# A nanobody against an anti-sigma factor antagonist

The target is an anti-sigma factor antagonist from Armatimonadota.

Target sequence: MTLKTRKIDEVMIVGVPGPNLDISSSDAFKIAMAPILASDRKVVLDLGDVEFMDSSALGSFLTCLRQLNAAGGDMKLCRMRKTIRNLFELVRMHRVFEILDTADEAAASFR

Starting nanobody, numbered sequentially along the chain: QVQLVESGGGLVQPGRSLRLSCAASGYDVDDYAKAWYRQAPGKQRELVASILVLGKTNYADSVKGRFTISRDNGKNTVYLQMNSLKPEDTAVYYCNVRIRNYWGQGTQVTVSS

Folding the sequences together gives this model.
Amino acid sequence: MTLKTRKIDEVMIVGVPGPNLDISSSDAFKIAMAPILASDRKVVLDLGDVEFMDSSALGSFLTCLRQLNAAGGDMKLCRMRKTIRNLFELVRMHRVFEILDTADEAAASFR
Amino acid sequence: QVQLVESGGGLVQPGRSLRLSCAASGYDVDDYAKAWYRQAPGKQRELVASILVLGKTNYADSVKGRFTISRDNGKNTVYLQMNSLKPEDTAVYYCNVRIRNYWGQGTQVTVSS
Repeated sequence: MTLKTRKIDEVMIVGVPGPNLDISSSDAFKIAMAPILASDRKVVLDLGDVEFMDSSALGSFLTCLRQLNAAGGDMKLCRMRKTIRNLFELVRMHRVFEILDTADEAAASFR
Repeated sequence: QVQLVESGGGLVQPGRSLRLSCAASGYDVDDYAKAWYRQAPGKQRELVASILVLGKTNYADSVKGRFTISRDNGKNTVYLQMNSLKPEDTAVYYCNVRIRNYWGQGTQVTVSS
């Protein structure tokens, strides 16, 4: 899995490839995230290309968040499609993550 | 139906304080993070502060240490305490319910001598 990365003002913006992030790709996602989590403390996942997620994907997001929080950092989400938003609301994950409309807005929200 | 009503804006001198309020009403609005945004003339709307359902807060660098977001779960009201106001804080301030993207009409804050 190849993550598209760029920085805005020291915030690492990570484009998650779609359309699916599920049990078949969750391990590859965690492997690809590992170097980012080791080097960066302010991380934004751009979900604009993601149309489907399952419980394994949600679990991997929580794992990444916990690792960043333990290191004094945070992970925020942006560009969430309606189907992913509905999933987050159903399982109450919208209570856990800060979710913004754009990558610029998410980068600006750090500190 | 969801309604967001901002209040507390006005004209104040630099260095003074204002407290903005956002009264949120409607189904399920208290289960979402809330935020204050602002928009100065000719500029894009920018995030000022946010508060998650579980109480975590975030602030823009330009207001950190001067502004405080808070909320009253019992009244579905979110506040923005704005201290040490500067002319650059002049803007229309908007209340927002995250994810659902409900917005209020805005309240004008003008900081001028």

All structures and binding outcomes here are computed predictions, not measurements.

## A33N

What is the predicted verdict on A33N: tighter, looser or the same binding?

Tighter. In the binder's CDR1, Ala33 makes no lasting contact. Asn33 hydrogen-bonds to the backbone of target His94 and Phe97 and rests against Arg95, so its small amide probably adds an anchor. This variant becomes the current lead.

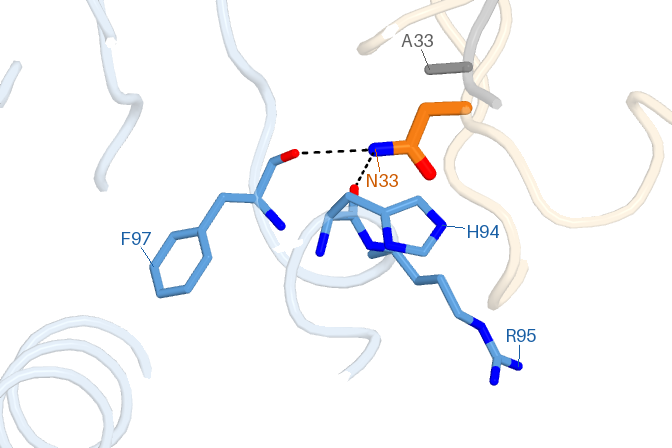
A33N beside target His94, Arg95 and Phe97, with the old side chain gray, the new one orange and target residues blue. In every panel, a dashed line is a polar contact in that particular model; the text counts only contacts that most of the models share.

## D31E and I99Y

By your best estimate, do D31E and I99Y strengthen, weaken or preserve binding?

They weaken it greatly, by this estimate, leaving no reliable pose. Binder Asp31 pairs with target Arg92 and Arg95, while Ile99 in CDR3 nestles against target Arg85, His94 and Ile99. Either larger replacement might fit poorly. The lead stays.

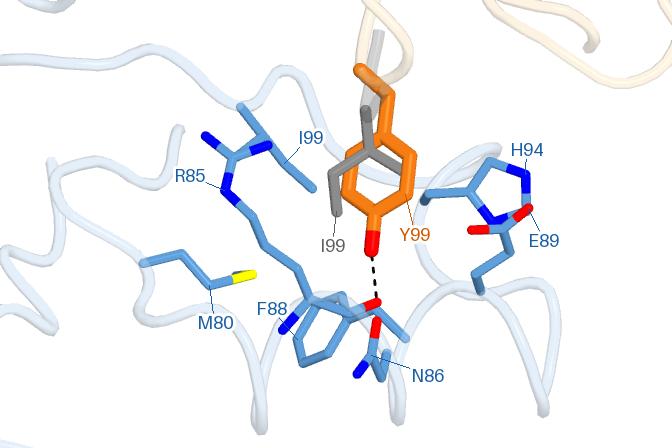
I99Y amid target Arg85, Phe88, Glu89, His94 and Ile99.

## N33G

Would N33G make a stronger or weaker candidate for binding?

Much weaker, the prediction suggests, with no dependable pose. Glycine removes the amide that holds the target backbone. Since alanine manages without those bonds, added loop flexibility may also contribute. Asn33 stays.

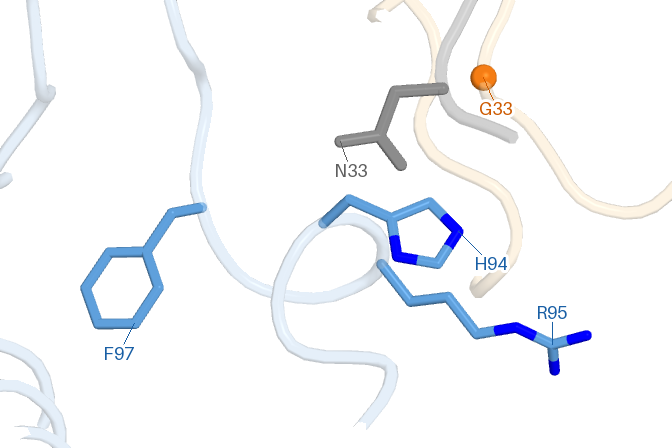
N33G near target His94, Arg95 and Phe97.

## N33G and R100F

Is predicted binding tighter, looser or the same with N33G and R100F?

Far looser, again without a credible pose. Phenylalanine cannot form the salt bridge that binder Arg100 in CDR3 makes with target Glu89. However, N33G alone is just as disruptive, so this says little about Phe100. Neither swap is kept.

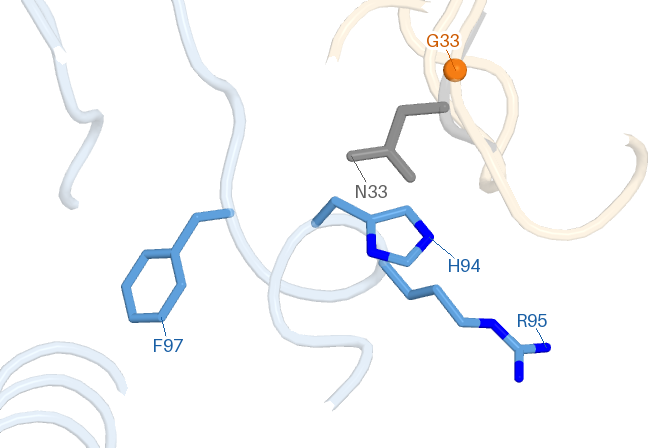
N33G, from the double variant, beside target His94, Arg95 and Phe97.

## L54V and K56R

Would you expect L54V and K56R to strengthen, weaken or preserve binding?

They strengthen it greatly, by this estimate. In the binder's CDR2, Leu54 only grazes target Arg95, whereas Val54 sits against Arg95 and Val96. Arg56 keeps lysine's salt bridge to target Asp74 and adds hydrogen bonds to Asn69 and the Gly73 backbone. Closer packing, the extra bonds or both could be responsible. Both swaps enter the current lead.

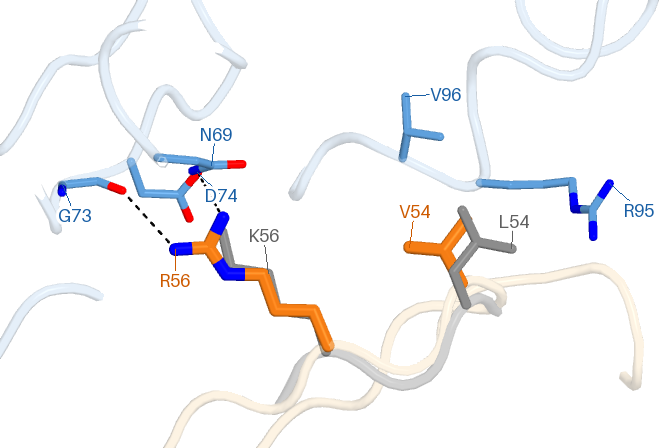
L54V and K56R with target Asn69, Gly73, Asp74, Arg95 and Val96.

## R56S and R100E

Do R56S and R100E give a stronger or weaker candidate for binding?

Much weaker, as modelled, and no trustworthy pose emerges. Serine is probably too short for binder Arg56's contacts around target Asp74, and Glu100 would bring negative charge toward target Glu89. Their effects cannot be separated, and the lead is unchanged.

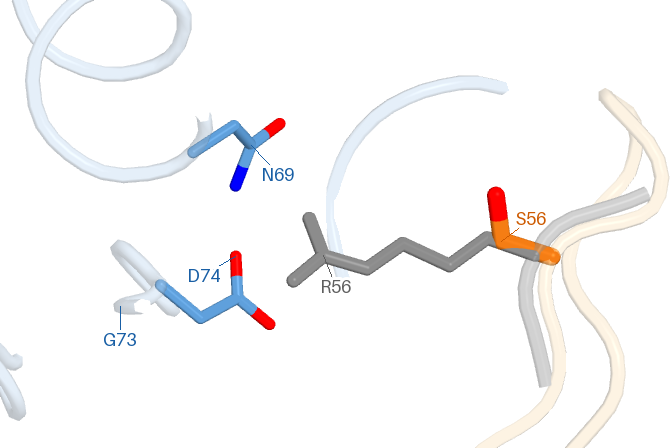
R56S, laid onto the earlier design's pose, near target Asn69, Gly73 and Asp74.

## Y32D and N58H

What is the computed verdict on Y32D and N58H: tighter, looser or the same?

Far looser. Binder Tyr32 in CDR1 hydrogen-bonds to target Glu89 and lies against His94; Asp32 merely brushes His94 and may be repelled by Glu89. In CDR2, His58 loses asparagine's bond to target Glu98 and only skims Lys76. Either change could matter, and both are dropped.

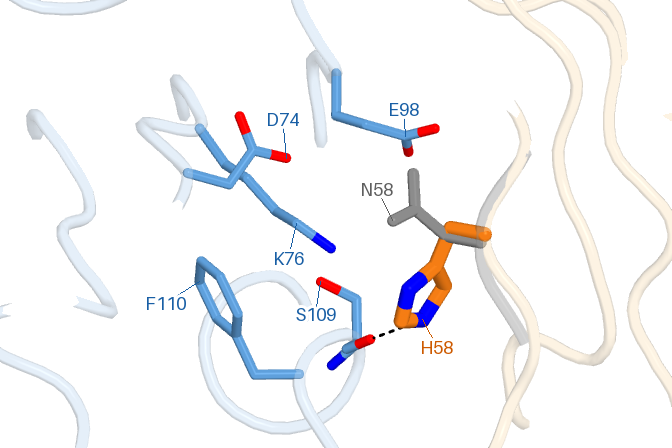
N58H among target Asp74, Lys76, Glu98, Ser109 and Phe110.

## D31I

Do you estimate that D31I strengthens, weakens or preserves binding?

It weakens predicted binding sharply. Binder Ile31 retains the backbone hydrogen bond to target His94 but loses the salt bridges to Arg92 and Arg95. This positive patch appears to favor an acidic partner. Asp31 stays.

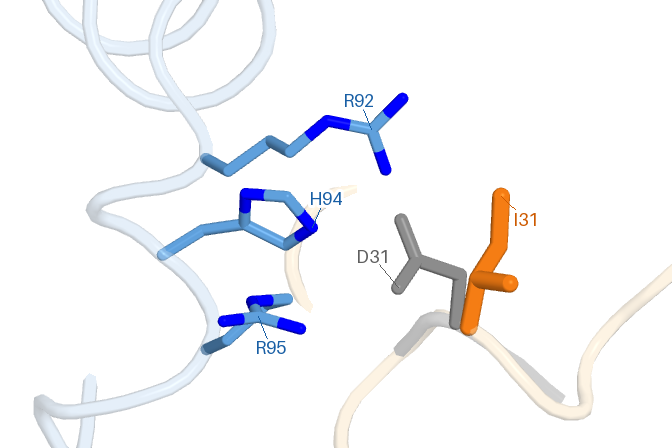
D31I beside target Arg92, His94 and Arg95.

## V54Q and R98N

Would V54Q with R98N be a stronger or weaker candidate for binding?

Much weaker, the model suggests. Binder Gln54 hardly reaches target Arg95 and Val96, where valine fits closely. In CDR3, Asn98 keeps arginine's bond to the target Ile99 backbone but loses its salt bridge to Glu105. New salt bridges from binder framework Arg45 apparently do not compensate. Neither swap carries forward.

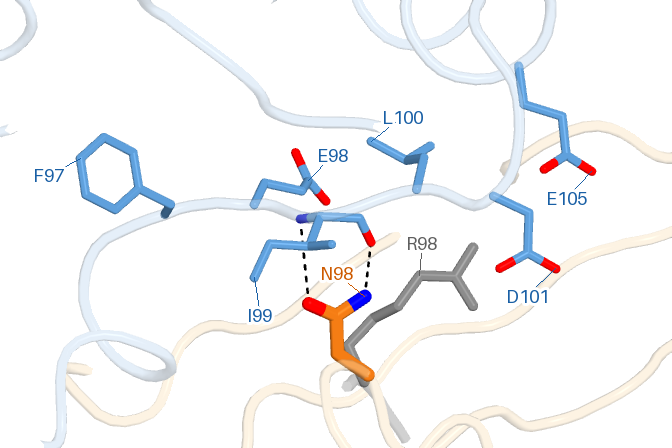
R98N near target Glu98, Ile99, Leu100, Asp101 and Glu105.

## D31Y

Is D31Y predicted to bind more tightly, more loosely or the same?

More loosely. Like isoleucine, tyrosine at binder position 31 keeps the backbone bond to target His94 and gives up both salt bridges, again pointing to charge. The contacts do not show why its penalty is milder. The lead stands.

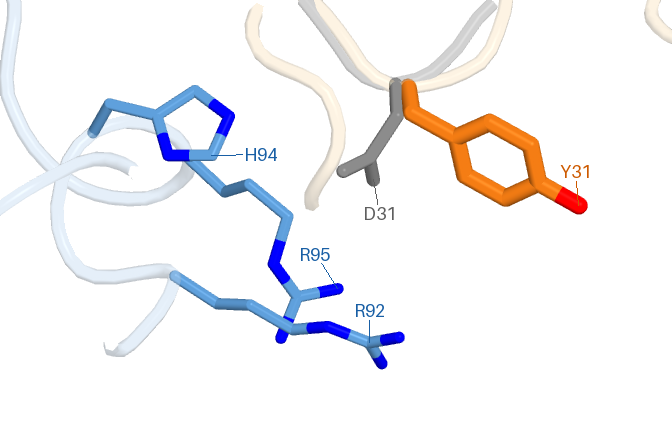
D31Y with target Arg92, His94 and Arg95.

## L52Y

What is your best estimate for L52Y: does it strengthen, weaken or preserve binding?

It weakens it, by this estimate. Binder Leu52 in CDR2 lies against target Val96 and Phe97. Tyr52 keeps those contacts, touches Glu98 and hydrogen-bonds to Asp74. A few hydrogen bonds vanish elsewhere while other contacts appear, so the contacts offer no clear explanation. The swap is dropped.

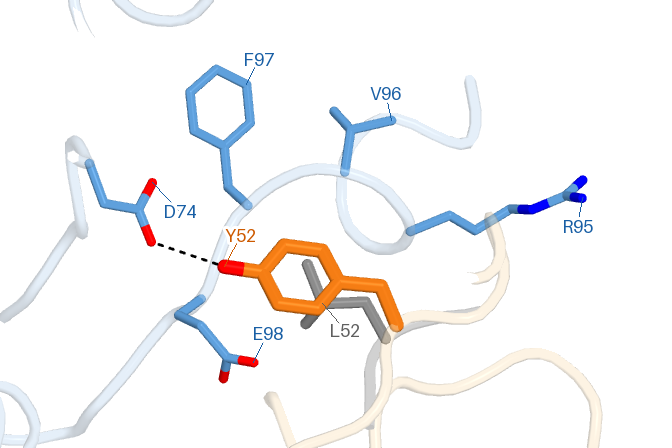
L52Y among target Asp74, Val96, Phe97 and Glu98.

## L52R

Would L52R make a stronger or weaker candidate for binding?

Stronger, the prediction suggests. Binder Arg52 trades leucine's hydrophobic contacts for a salt bridge to target Asp74, a hydrogen bond to the Val96 backbone and packing against Glu98. A flexible, positive side chain plausibly suits these acidic neighbors better than leucine or tyrosine. Binder Arg98 also switches its salt bridge from target Glu105 to Glu98. This variant becomes the current lead.

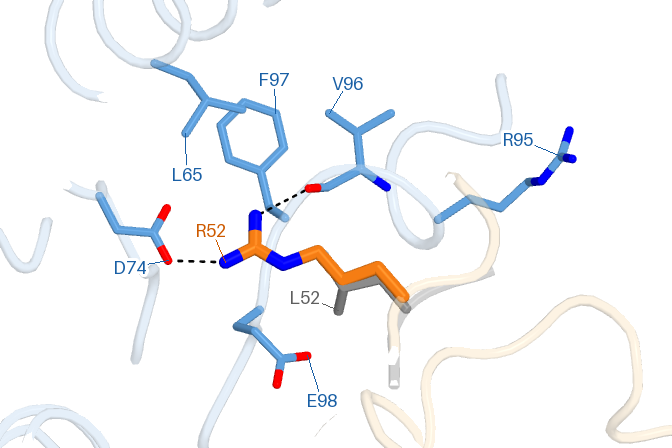
L52R among target Asp74, Val96, Phe97 and Glu98.

## V54I and R98H

What is the predicted verdict on V54I and R98H: tighter, looser or the same?

Far looser. Binder Ile54 keeps contact with target Val96 but loses Arg95. His98 still touches target Glu98, but lacks arginine's salt bridge there and its contact with Leu100. Poorer fit, lost charge or both may be responsible. The lead stays.

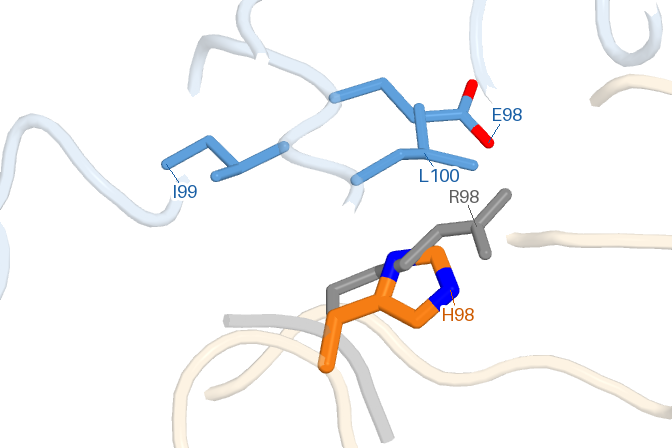
R98H beside target Glu98, Ile99 and Leu100.

## R56Q

Would you expect R56Q to strengthen, weaken or preserve binding?

It roughly preserves it, by this estimate. Binder Gln56 only brushes target Asn69 and Asp74, giving up arginine's hydrogen bonds and salt bridge. Those contacts seem dispensable here, perhaps because binder Arg52 now also engages Asp74. With no clear gain, Arg56 stays.

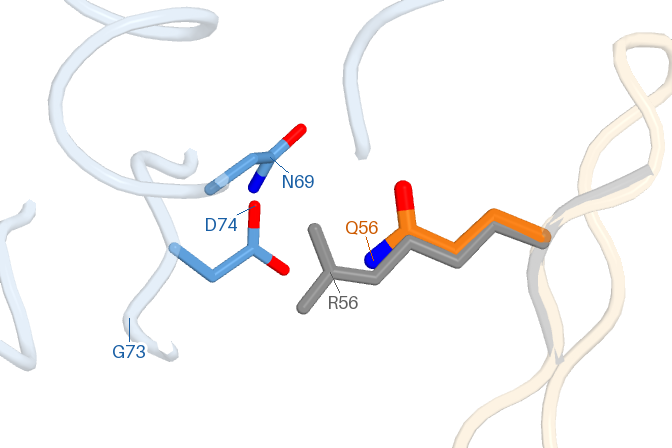
R56Q near target Asn69, Gly73 and Asp74.

## R100M

Would R100M be a stronger or weaker candidate for binding?

Neither; it is predicted to be about equivalent. Binder Arg100 pairs with target Glu89 but also sits close to positively charged Arg85. Met100 makes only glancing contact with Arg85, so the lost attraction and relieved repulsion may cancel. The lead keeps Arg100.

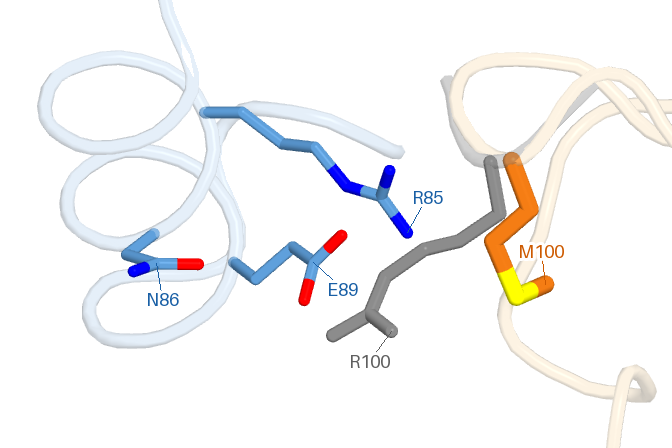
R100M near target Arg85, Asn86 and Glu89.

## N33H

Is computed binding tighter, looser or the same with N33H?

Far looser. Binder His33 keeps the bonds to the backbone of target His94 and Phe97 and adds contact with Glu98. Nearby, however, binder Ser50 loses its bond to Glu98, and Arg52 loses its hold on the Val96 backbone and comes close to target Lys76, a like charge. The larger ring may disturb its neighbors. Asn33 stays.

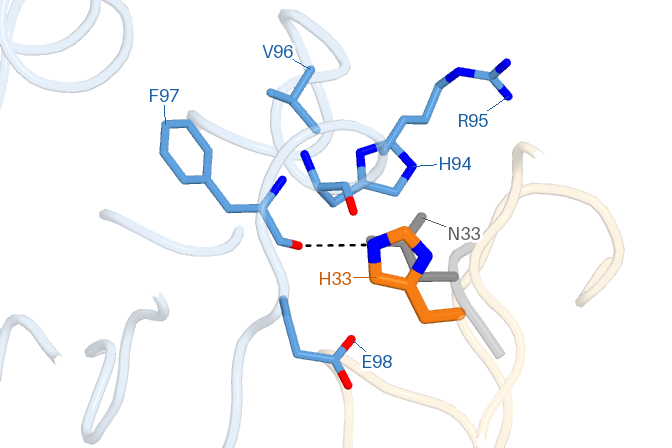
N33H alongside target His94, Arg95, Val96, Phe97 and Glu98.

## What this target wants from a binder

The best design overall carries A33N, L52R, L54V and K56R, and is predicted to bind far better than the starting nanobody.

Final sequence: QVQLVESGGGLVQPGRSLRLSCAASGYDVDDYNKAWYRQAPGKQRELVASIRVVGRTNYADSVKGRFTISRDNGKNTVYLQMNSLKPEDTAVYYCNVRIRNYWGQGTQVTVSS

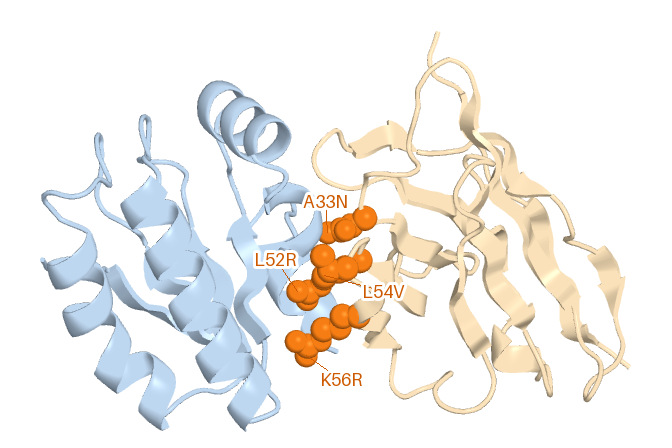
The final complex, with the target pale blue, the binder pale orange and side chains changed from the start as orange spheres.

The predictions favor an interface centered on the target's stretch from Arg92 to Ile99. The binder's CDR1 does best with acidic Asp31 facing target Arg92 and Arg95, and with Asn33, whose compact amide bonds to exposed backbone. In CDR2, positive Arg52 suits target Asp74 and Glu98.

The predictions also support keeping the binder's aromatic Tyr32, small hydrophobic Val54, polar Asn58, positive Arg98 and aliphatic Ile99, though these are changed only in paired swaps. Binder positions 56 and 100 look more forgiving, accepting glutamine and methionine respectively.

They argue against uncharged, bulky residues at binder position 31, glycine or histidine at 33 and tyrosine at 52. Placing an acid near target Glu89 also looks risky, although that evidence comes only from paired swaps.